# Walking the Interface of an Antibody Against a Bacterial Lysozyme

The target is lysozyme from *Shewanella hanedai*, an enzyme of the family that cuts bacterial cell walls; the sequence shown may be one domain of it.

Target sequence: MLIKHEGMVLKSYRCTAGKNTIGVGRNLDDAGISQEEALLLLANDIERLELRLTCRLPWIVKLPEPQQLVLLNMAFNLGVGGLLKFKNMLTALERQDIRSTQHEMLNSRWARQVGYRCDDLVKLVANKE

The binder is an antibody Fv, a heavy and a light variable domain. Its starting sequence is the first baseline.

Starting binder: VH: QVQLVQSGAEVKKPGASVKVSCKASGYTFTDYYISWVRQAPGQGIEWMGWIRPYNDNTNYAQKVQGRVTMTTDRSTSTAYMDLRSLRSDDTAVYYCARHPNLLYASSGDKYGMDVWGQGTTVTVSS VL: DVVMTQSPLSLPVTLGQPASISCRSSQSVEYFYGINMLNWFQQRPGQSPRRLIYKGSNRASGVPDRFSGSGSGTDFTLKISRVEAEDVGFYYCMQRTLSTITFGGGTKVEIK

Computed backbone of the complex, before any changes:
């Protein structure tokens, strides 16, 4: 009943009262989203990220899991498109040239923007299973 | 059909060794880890370690470190667990189980130890 | 190592009534933003374990919907909404970090 009367809109729009609205009549300006809804959105977003990442870089499923986690963290921060621009890093990682991989990570604008996060990931990428 | 088939029961004396096999079929052997666990009579499940067939990397549980060796034969899709210097408290049912890497989470039903071998009873007695 | 603690160790239940099993880890099993590497297994006597729940709350294929998992971080719960005779057996939680796997001590579910 409610869906038929309100419709289901999967991208935000302005309702007749000028409020940012989504879904089945959810007023984002006034109601926002709950913590449970945010965690569900996050889980779905991570699942889509993993699918896109493995589609674009199918070889990464063969990496040690710490290195897979590094790529997930980078892709979550940069987007998959942003990660794909790290061509030299990805080539080095595929051949397990860890020193070149770490060099390319550290020698990037991303590294300067994220600071300690990059340092932690640089350590993690050297872990074997 | 995905399947892990283990070798038959073993009876050993203290100080001997045992080697249990786990033959995989129905999937790409190198895409999954193989874990070995054991369950002593009336006890819970104890993880012994895993091996990654793709590169033969291993990680052994501290309790069995130094006494266990895990190997694979990729040509036969078979994993092996060799436990040396057997003691009476090594009497247990030994299981192999596969588990995927992290990036199969979106595949859902394959995550965790989704497929187990039938178990191999190893009895260590004087 | 991550220590997994289950309670209760023994859980007698009446047919048709709910059952609840707790699993607590000594450190977080959250692998990546909201993804908990926590699994639940059922083991009937003389059988291999069977996976019920993966990643904290996802029901494995072929598992009845009366089984549900919940929790995050260090505290997890397996619930059976209405216990049936076929649910008798042992239940184990399991965590998987990047380096180790640890099982809980187990919970025996039996019909009283």
């Amino acid at each position: 009943m409610l869906i038929k009367h309100e419709g289901m809109v999967l991208k935000s729009y302005r309702c007749t009262a000028g409020k940012n609205t989504i879904g089945v009549g959810r007023n984002l300006d006034d109601a926002g989203i709950s913590q449970e809804e945010a965690l569900l959105l996050l889980a779905n977003d991570i699942e889509r990220l993993e699918l896109r990442l493995t589609c674009r870089l199918p070889w990464i499923v063969k990496l040690p899991e710490p290195q897979q986690l590094v790529l997930l963290n980078m892709a979550f921060n940069l987007g998959v498109g942003g990660l794909l621009k790290f061509k030299n890093m990805l080539t080095a990682l595929e051949r397990q040239d860890i020193r070149s991989t770490q060099h390319e990570m550290l020698n990037s604008r991303w590294a300067r923007q994220v600071g300690y996060r990059c340092d932690d990931l640089v350590k993690l990428v050297a872990n074997k299973e | 059909q995905v399947q892990l088939v283990q070798s038959g029961a073993e009876v050993k004396k203290p100080g001997a060794s045992v080697k249990v096999s786990c033959k995989a079929s129905g999937y790409t052997f190198t895409d999954y880890y193989i874990s070995w666990v054991r369950q002593a009579p009336g006890q819970g499940i104890e993880w012994m370690g895993w091996i990654r067939p793709y590169n033969d990397n291993t990680n052994y549980a501290q309790k069995v470190q130094g006494r266990v060796t895990m190997t694979t034969d990729r040509s036969t899709s078979t994993a092996y667990m060799d436990l040396r210097s057997l003691r009476s408290d090594d009497t247990a049912v030994y299981y192999c189980a596969r588990h995927p890497n992290l990036l199969y989470a979106s595949s859902g039903d394959k995550y965790g130890m989704d497929v187990w071998g039938q178990g191999t009873t190893v009895t260590v007695s004087s | 190592d991550v220590v997994m603690t289950q309670s209760p160790l023994s859980l007698p239940v009446t047919l048709g009534q709910p059952a609840s099993i707790s699993c607590r880890s000594s450190q977080s099993v959250e692998y990546f933003y909201g993804i908990n590497m926590l699994n639940w297994f059922q083991q009937r006597p003389g059988q291999s374990p069977r996976r019920l729940i993966y990643k904290g709350s996802n029901r494995a294929s072929g598992v009845p919907d009366r089984f549900s998992g919940s929790g995050s971080g260090t505290d997890f719960t397996l619930k059976i909404s209405r216990v049936e005779a076929e649910d008798v057996g042992f239940y184990y939680c399991m965590q998987r970090t990047l380096s180790t796997i640890t099982f809980g001590g187990g919970t025996k579910v039996e019909i009283k």

Binder residues carry the prefix H: or L: for their chain; residues without a prefix belong to the target. Numbering runs sequentially along each chain. The structures and every effect on binding come from a structure prediction model's view of the interface; none is measured.

The site is mostly helical. A nonpolar patch (I46, L69, L72, F76) lies near charged residues, E50, K62 and E65, with E129 at the end of the chain. The light chain's first loop (CDR-L1) covers much of the nonpolar patch, while the heavy chain's loops reach the charged residues and the stretch V61 to L63.

Each step tests a set of changes on the current baseline. A set that is predicted to improve binding becomes part of the next baseline; any other set is dropped.

## The nonpolar patch and the loops around it

Step 1 makes H:A105I, L:Y31W and L:F32H. The binder bearing these changes is predicted to stick to the target far worse than the baseline, which stays. In the baseline, L:F32 sits in CDR-L1 against I46, L69, L72, N73 and F76, L:Y31 rests on L69, and H:A105 in CDR-H3 only grazes E50. The model cannot place the variant reliably, so its new contacts are unknown. Histidine is more polar than phenylalanine, which probably suits this patch less.

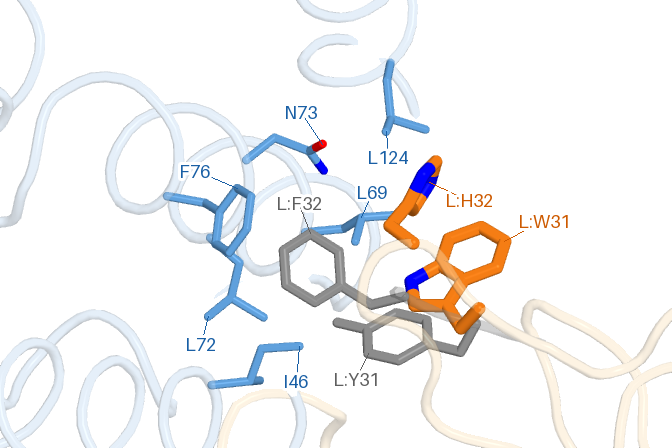
L:F32H and L:Y31W laid onto the earlier design's pose, near target residues I46, L69, L72, N73, F76 and L124; old side chains are gray, new ones orange and target residues blue. Only one of the repeated predictions is pictured each time, with dashes for its possible hydrogen bonds; the text follows the consensus of the predictions, so the two can differ.

Step 2 makes H:Y33T, H:L103F and L:F32L. Where they are made, the binder's predicted affinity slips a long way, and the baseline is kept. H:Y33, in CDR-H1, hydrogen-bonds to E129 and lies against it. H:L103, in CDR-H3, packs among E50, I60, Q68 and L72, and its backbone hydrogen-bonds to Q68. No dependable pose shows what replaces these contacts. Threonine and leucine both lack the aromatic ring they replace, a likely part of the loss.

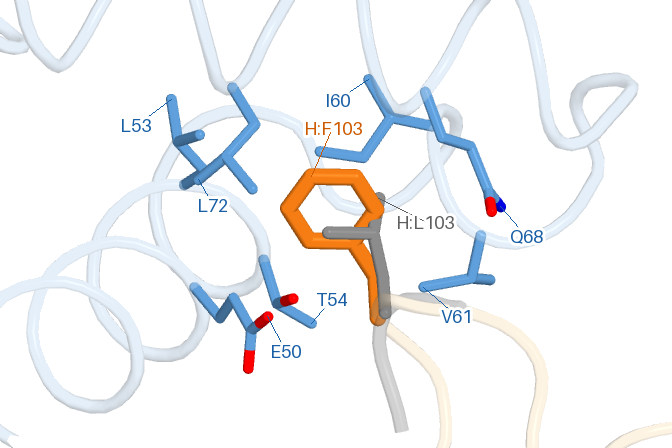
H:L103F beside target residues E50, L53, T54, I60, V61, Q68 and L72.

Step 3 makes L:Y31L and L:R96Q. Standing against the baseline: the pair is predicted to underperform it by a wide margin, so neither change is carried forward. L:Y31 packs on L69, and L:R96, in CDR-L3, forms a salt bridge with E65. The variant's pose is too uncertain to read. Glutamine has no charge, so it cannot keep that salt bridge, which plausibly contributes to the result.

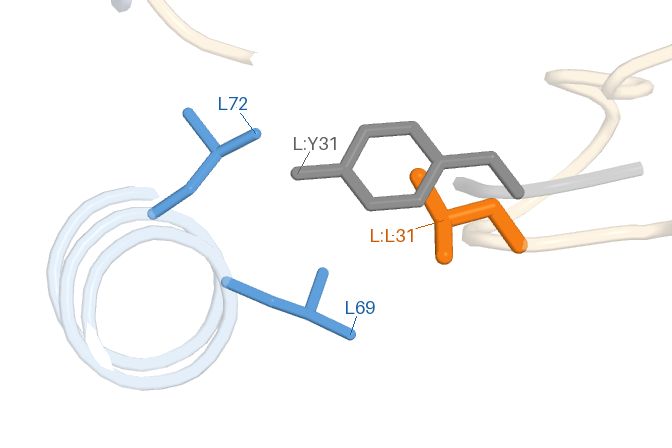
L:Y31L beside target residues L69 and L72.

## The V61–L63 stretch, K62 and E129

Step 4 makes H:R52A, H:Y54W and H:N101K. One would expect this variant to bind the target much more weakly than the baseline, which remains in place. H:R52, in CDR-H2, does a lot of work: its side chain hydrogen-bonds to the backbone of V61, K62 and L63 and makes a salt bridge with E129. H:Y54 packs on K62, and the side chain of H:N101 hydrogen-bonds to the backbone of V61. The new contacts cannot be trusted. Alanine can supply neither the charge nor the side-chain hydrogen bonds of arginine, a probable cost.

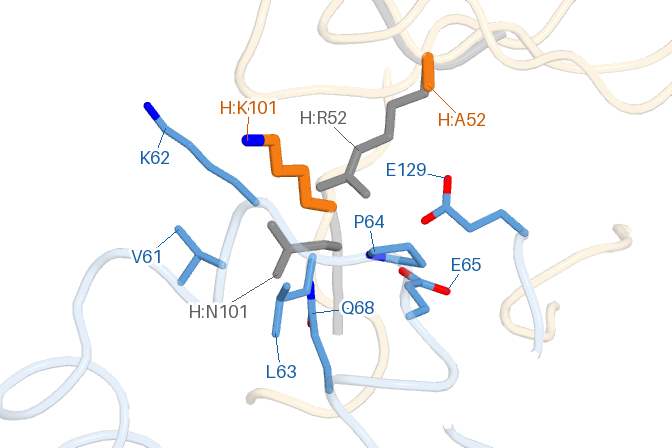
H:R52A and H:N101K laid onto the earlier design's pose, near target residues V61, K62, L63, P64, E65, Q68 and E129.

Step 5 makes H:L103F, L:Y31F and L:F32W. Relative to the baseline, predicted binding deteriorates, plainly though less drastically than in the steps before, and the set is dropped. All three positions have appeared already: H:L103 among E50, I60, Q68 and L72, L:Y31 on L69, and L:F32 across the nonpolar patch. Again the model offers no firm placement. Phenylalanine at H:103 and tryptophan at L:32 are both larger than the originals, and the space may not admit them easily.

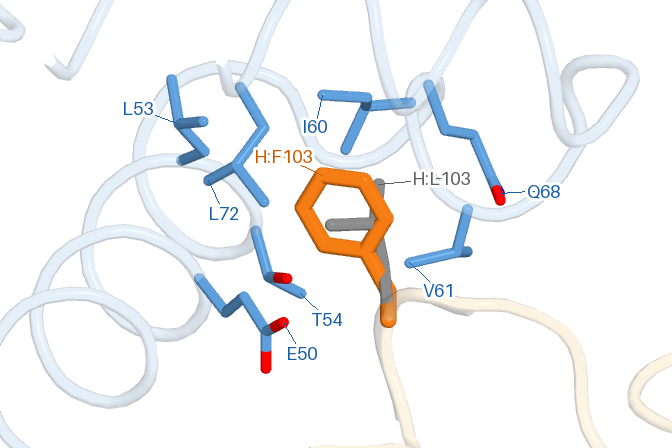
H:L103F beside target residues E50, L53, T54, I60, V61, Q68 and L72.

Step 6 makes H:Y33D, H:S106G and L:Y33R. This combination is flagged as probably much looser than the baseline, by prediction, and the baseline stands. H:Y33 contacts E129, H:S106 in CDR-H3 packs on L51, and L:Y33 in CDR-L1 lies against L42 and F76. What the new residues touch remains unresolved. Arginine would bring a charge to nonpolar L42 and F76, probably an unfavorable exchange.

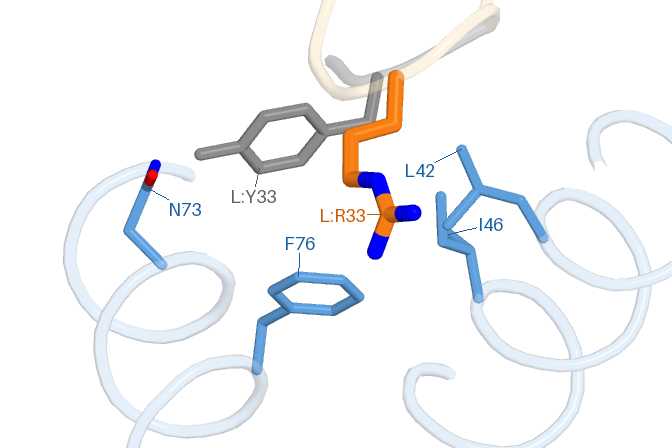
L:Y33R laid onto the earlier design's pose, near target residues L42, I46, N73 and F76.

Step 7 makes H:R52Y, H:L103S and H:A105N. The binder bearing them is predicted to stick to the target far worse than the baseline, so nothing is carried forward. The first two positions hold the contacts to V61–L63 and E129, and to E50, I60, Q68 and L72; H:A105 has only a faint contact with E50. The variant cannot be positioned with confidence. Serine is small and polar, and likely a weak substitute for leucine's nonpolar packing.

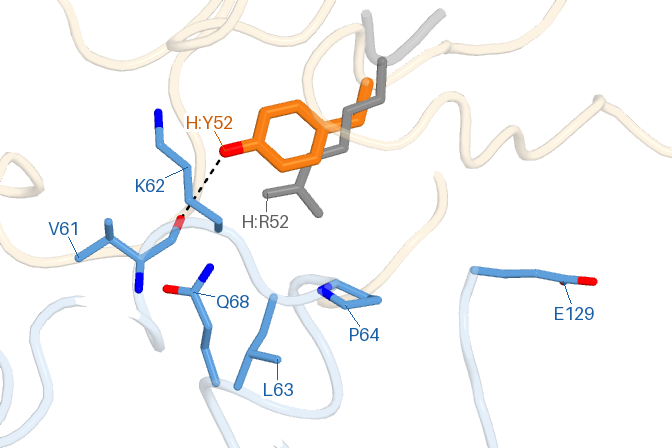
H:R52Y beside target residues V61, K62, L63, P64, Q68 and E129.

Step 8 makes H:Y33G, H:Y54H and L:Y31F. Where these are made, predicted affinity slips sharply, and the baseline is unchanged. The set touches the contacts with E129, K62 and L69 respectively. Once more, the replacements' contacts are not reliably modelled. Glycine has no side chain with which to replace tyrosine's contact with E129, which may explain part of the drop.

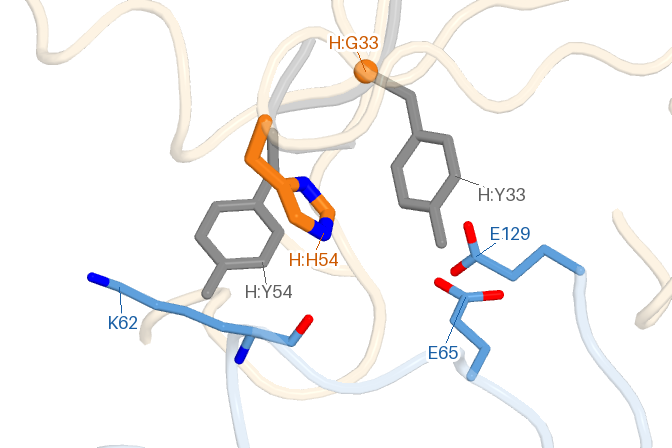
H:Y54H and H:Y33G laid onto the earlier design's pose, near target residues K62, E65 and E129.

## The heavy chain's third loop and E65

Step 9 makes H:H99R and H:Y104G, both in CDR-H3. Standing against the baseline: the pair is predicted to outperform it, and becomes the new baseline. H:H99 has no steady contact with the target, whereas H:R99 forms a salt bridge with E65. At H:104 the contact is faint before and after, touching V61 and then T54 as well. Elsewhere, H:K110 gains a salt bridge with E50, while some packing on Q68, L72 and E65 is lost. The new pairing of opposite charges at E65 probably helps, though the two changes are not separated.

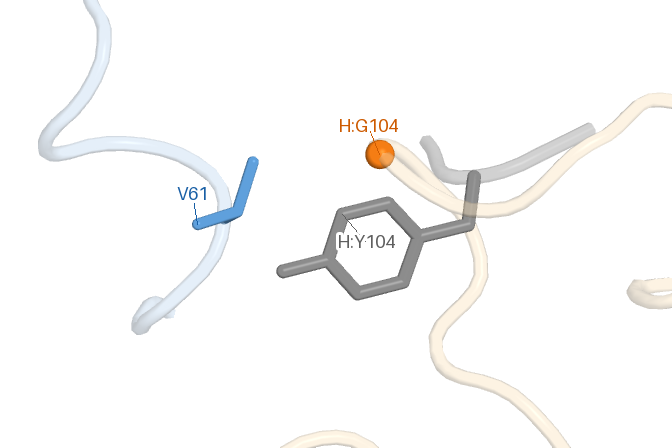
H:Y104G beside target residue V61.

Step 10 makes H:R52H, H:Y54D and H:N101Q. One would expect this variant to bind the target more weakly than the baseline, which is retained. Here the pose can be read. H:H52 has no steady contact, so arginine's hydrogen bonds to V61–L63 and its salt bridge with E129 are gone. H:D54 still packs on K62 and adds a salt bridge with it. H:Q101 keeps the hydrogen bond to the V61 backbone but loses the one to Q68. The new salt bridge apparently does not repay the lost contacts.

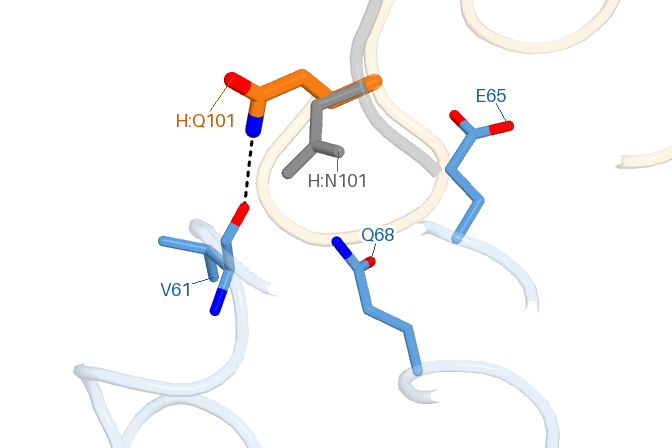
H:N101Q beside target residues V61, E65 and Q68.

Step 11 makes H:R52I, L:I35E and L:L98I. Relative to the baseline, predicted binding deteriorates badly, and the set is discarded. H:R52 holds V61–L63 and E129, L:I35 in CDR-L1 packs on I46, and L:L98 in CDR-L3 lightly touches L69 and L124. The new arrangement is not modelled with confidence. Glutamate would set a negative charge against nonpolar I46, a likely mismatch.

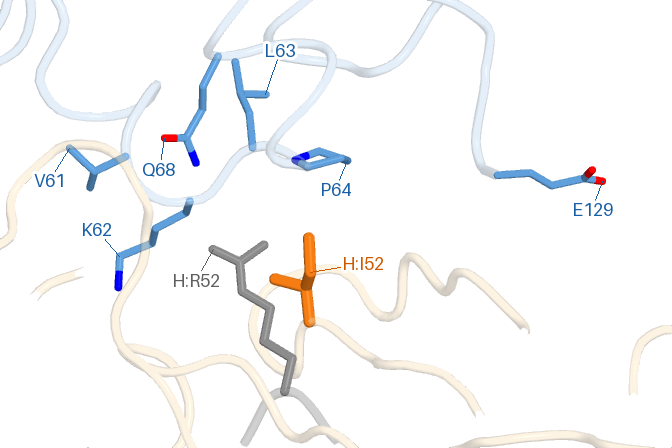
H:R52I beside target residues V61, K62, L63, P64, Q68 and E129.

Step 12 makes H:Y33P and H:G104N. This pair is flagged as probably much looser than the baseline, by prediction, and goes no further. H:Y33 packs on E65 and E129 and hydrogen-bonds to E129; H:P33 holds no steady contact. H:N104 still grazes V61 but no longer T54. H:R99 gains a salt bridge with E129, yet H:R52 loses its hydrogen bonds to the backbone of V61, K62 and L63. Losing those bonds probably outweighs the gain.

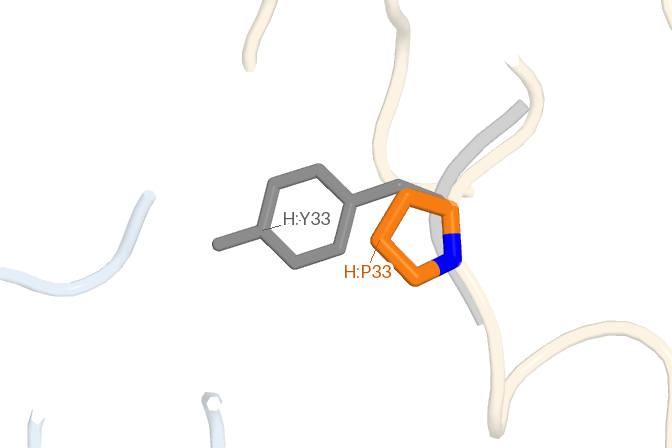
H:Y33P, with the old binder laid onto the new pose; no target residue is close enough to be drawn.

## The loop edges: H:33, H:100 and the tip of CDR-L1

Step 13 makes H:P100G, L:Y31F and L:Y33I. The binder bearing them is predicted to stick to the target better than the baseline, and all three are carried forward. H:G100 grazes E65 just as proline does, and L:F31 packs on L69 as tyrosine does. The visible shift is at L:33: tyrosine packs on F76 and hydrogen-bonds to R117, while isoleucine packs on L42. A nonpolar side chain plausibly suits that neighbor, but the set does not show which change matters.

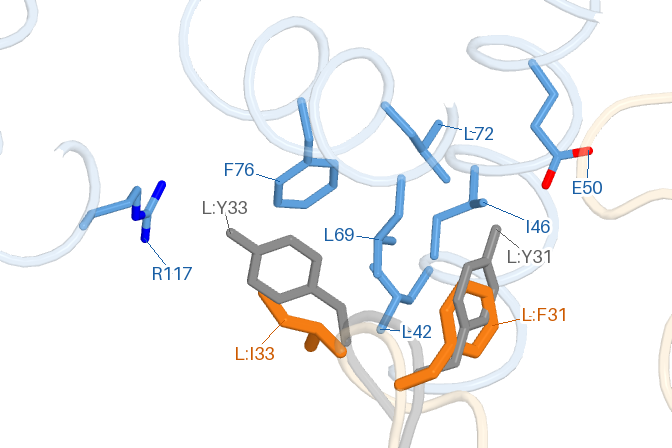
L:Y33I and L:Y31F beside target residues L42, I46, E50, L69, L72, F76 and R117.

Step 14 makes H:Y33F, H:A105P and L:T97N. Where these are made, predicted affinity climbs, and the set joins the baseline. H:F33 keeps the packing on E65 but gives up tyrosine's hydrogen bond to E129. Neither H:105 nor L:97 has a steady contact before or after. The contacts do not explain this gain.

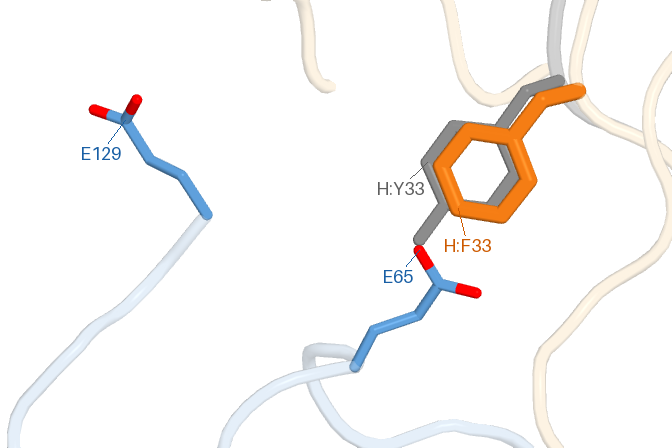
H:Y33F beside target residues E65 and E129.

The design from step 14 is the best overall, and its predicted binding is far better than the starting binder's.

Final binder: VH: QVQLVQSGAEVKKPGASVKVSCKASGYTFTDYFISWVRQAPGQGIEWMGWIRPYNDNTNYAQKVQGRVTMTTDRSTSTAYMDLRSLRSDDTAVYYCARRGNLLGPSSGDKYGMDVWGQGTTVTVSS VL: DVVMTQSPLSLPVTLGQPASISCRSSQSVEFFIGINMLNWFQQRPGQSPRRLIYKGSNRASGVPDRFSGSGSGTDFTLKISRVEAEDVGFYYCMQRNLSTITFGGGTKVEIK

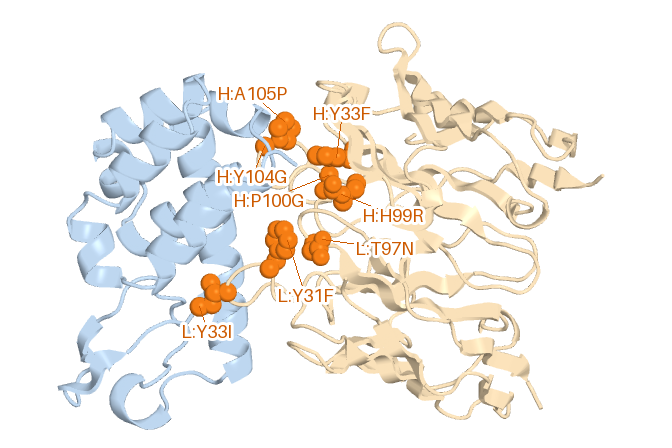
The whole final complex, with the target in pale blue, the binder in pale orange and the side chains that differ from the start as orange spheres.

## What this target wants from a binder

The predictions favor a nonpolar light-chain surface over the helical patch. Phenylalanine at L:32 packs on I46, L72, N73 and F76, and sets replacing it with histidine, leucine or tryptophan all fare worse. L:33 accepts isoleucine in a favorable set, while arginine appears in a poor one. L:31 is less clear: phenylalanine occurs in both losing and winning sets, so its company matters.

On the heavy chain, they favor arginine at H:52, whose side chain hydrogen-bonds to the backbone of V61, K62 and L63; alanine, tyrosine, histidine and isoleucine all occur in weaker sets. Asparagine at H:101 and leucine at H:103 also look worth keeping, since every set that changes them loses. At H:33 an aromatic ring seems to matter more than the hydroxyl: phenylalanine sits in a winning set, while threonine, aspartate, glycine and proline sit in losing ones.

E65 calls for positive charge, supplied by H:R99 and L:R96 in the final model, and H:K110 does the same for E50. The predictions advise against charge facing the nonpolar patch, and against giving up H:R52's contacts for a single new salt bridge. Because every step combines changes, these are leanings about positions, not isolated effects.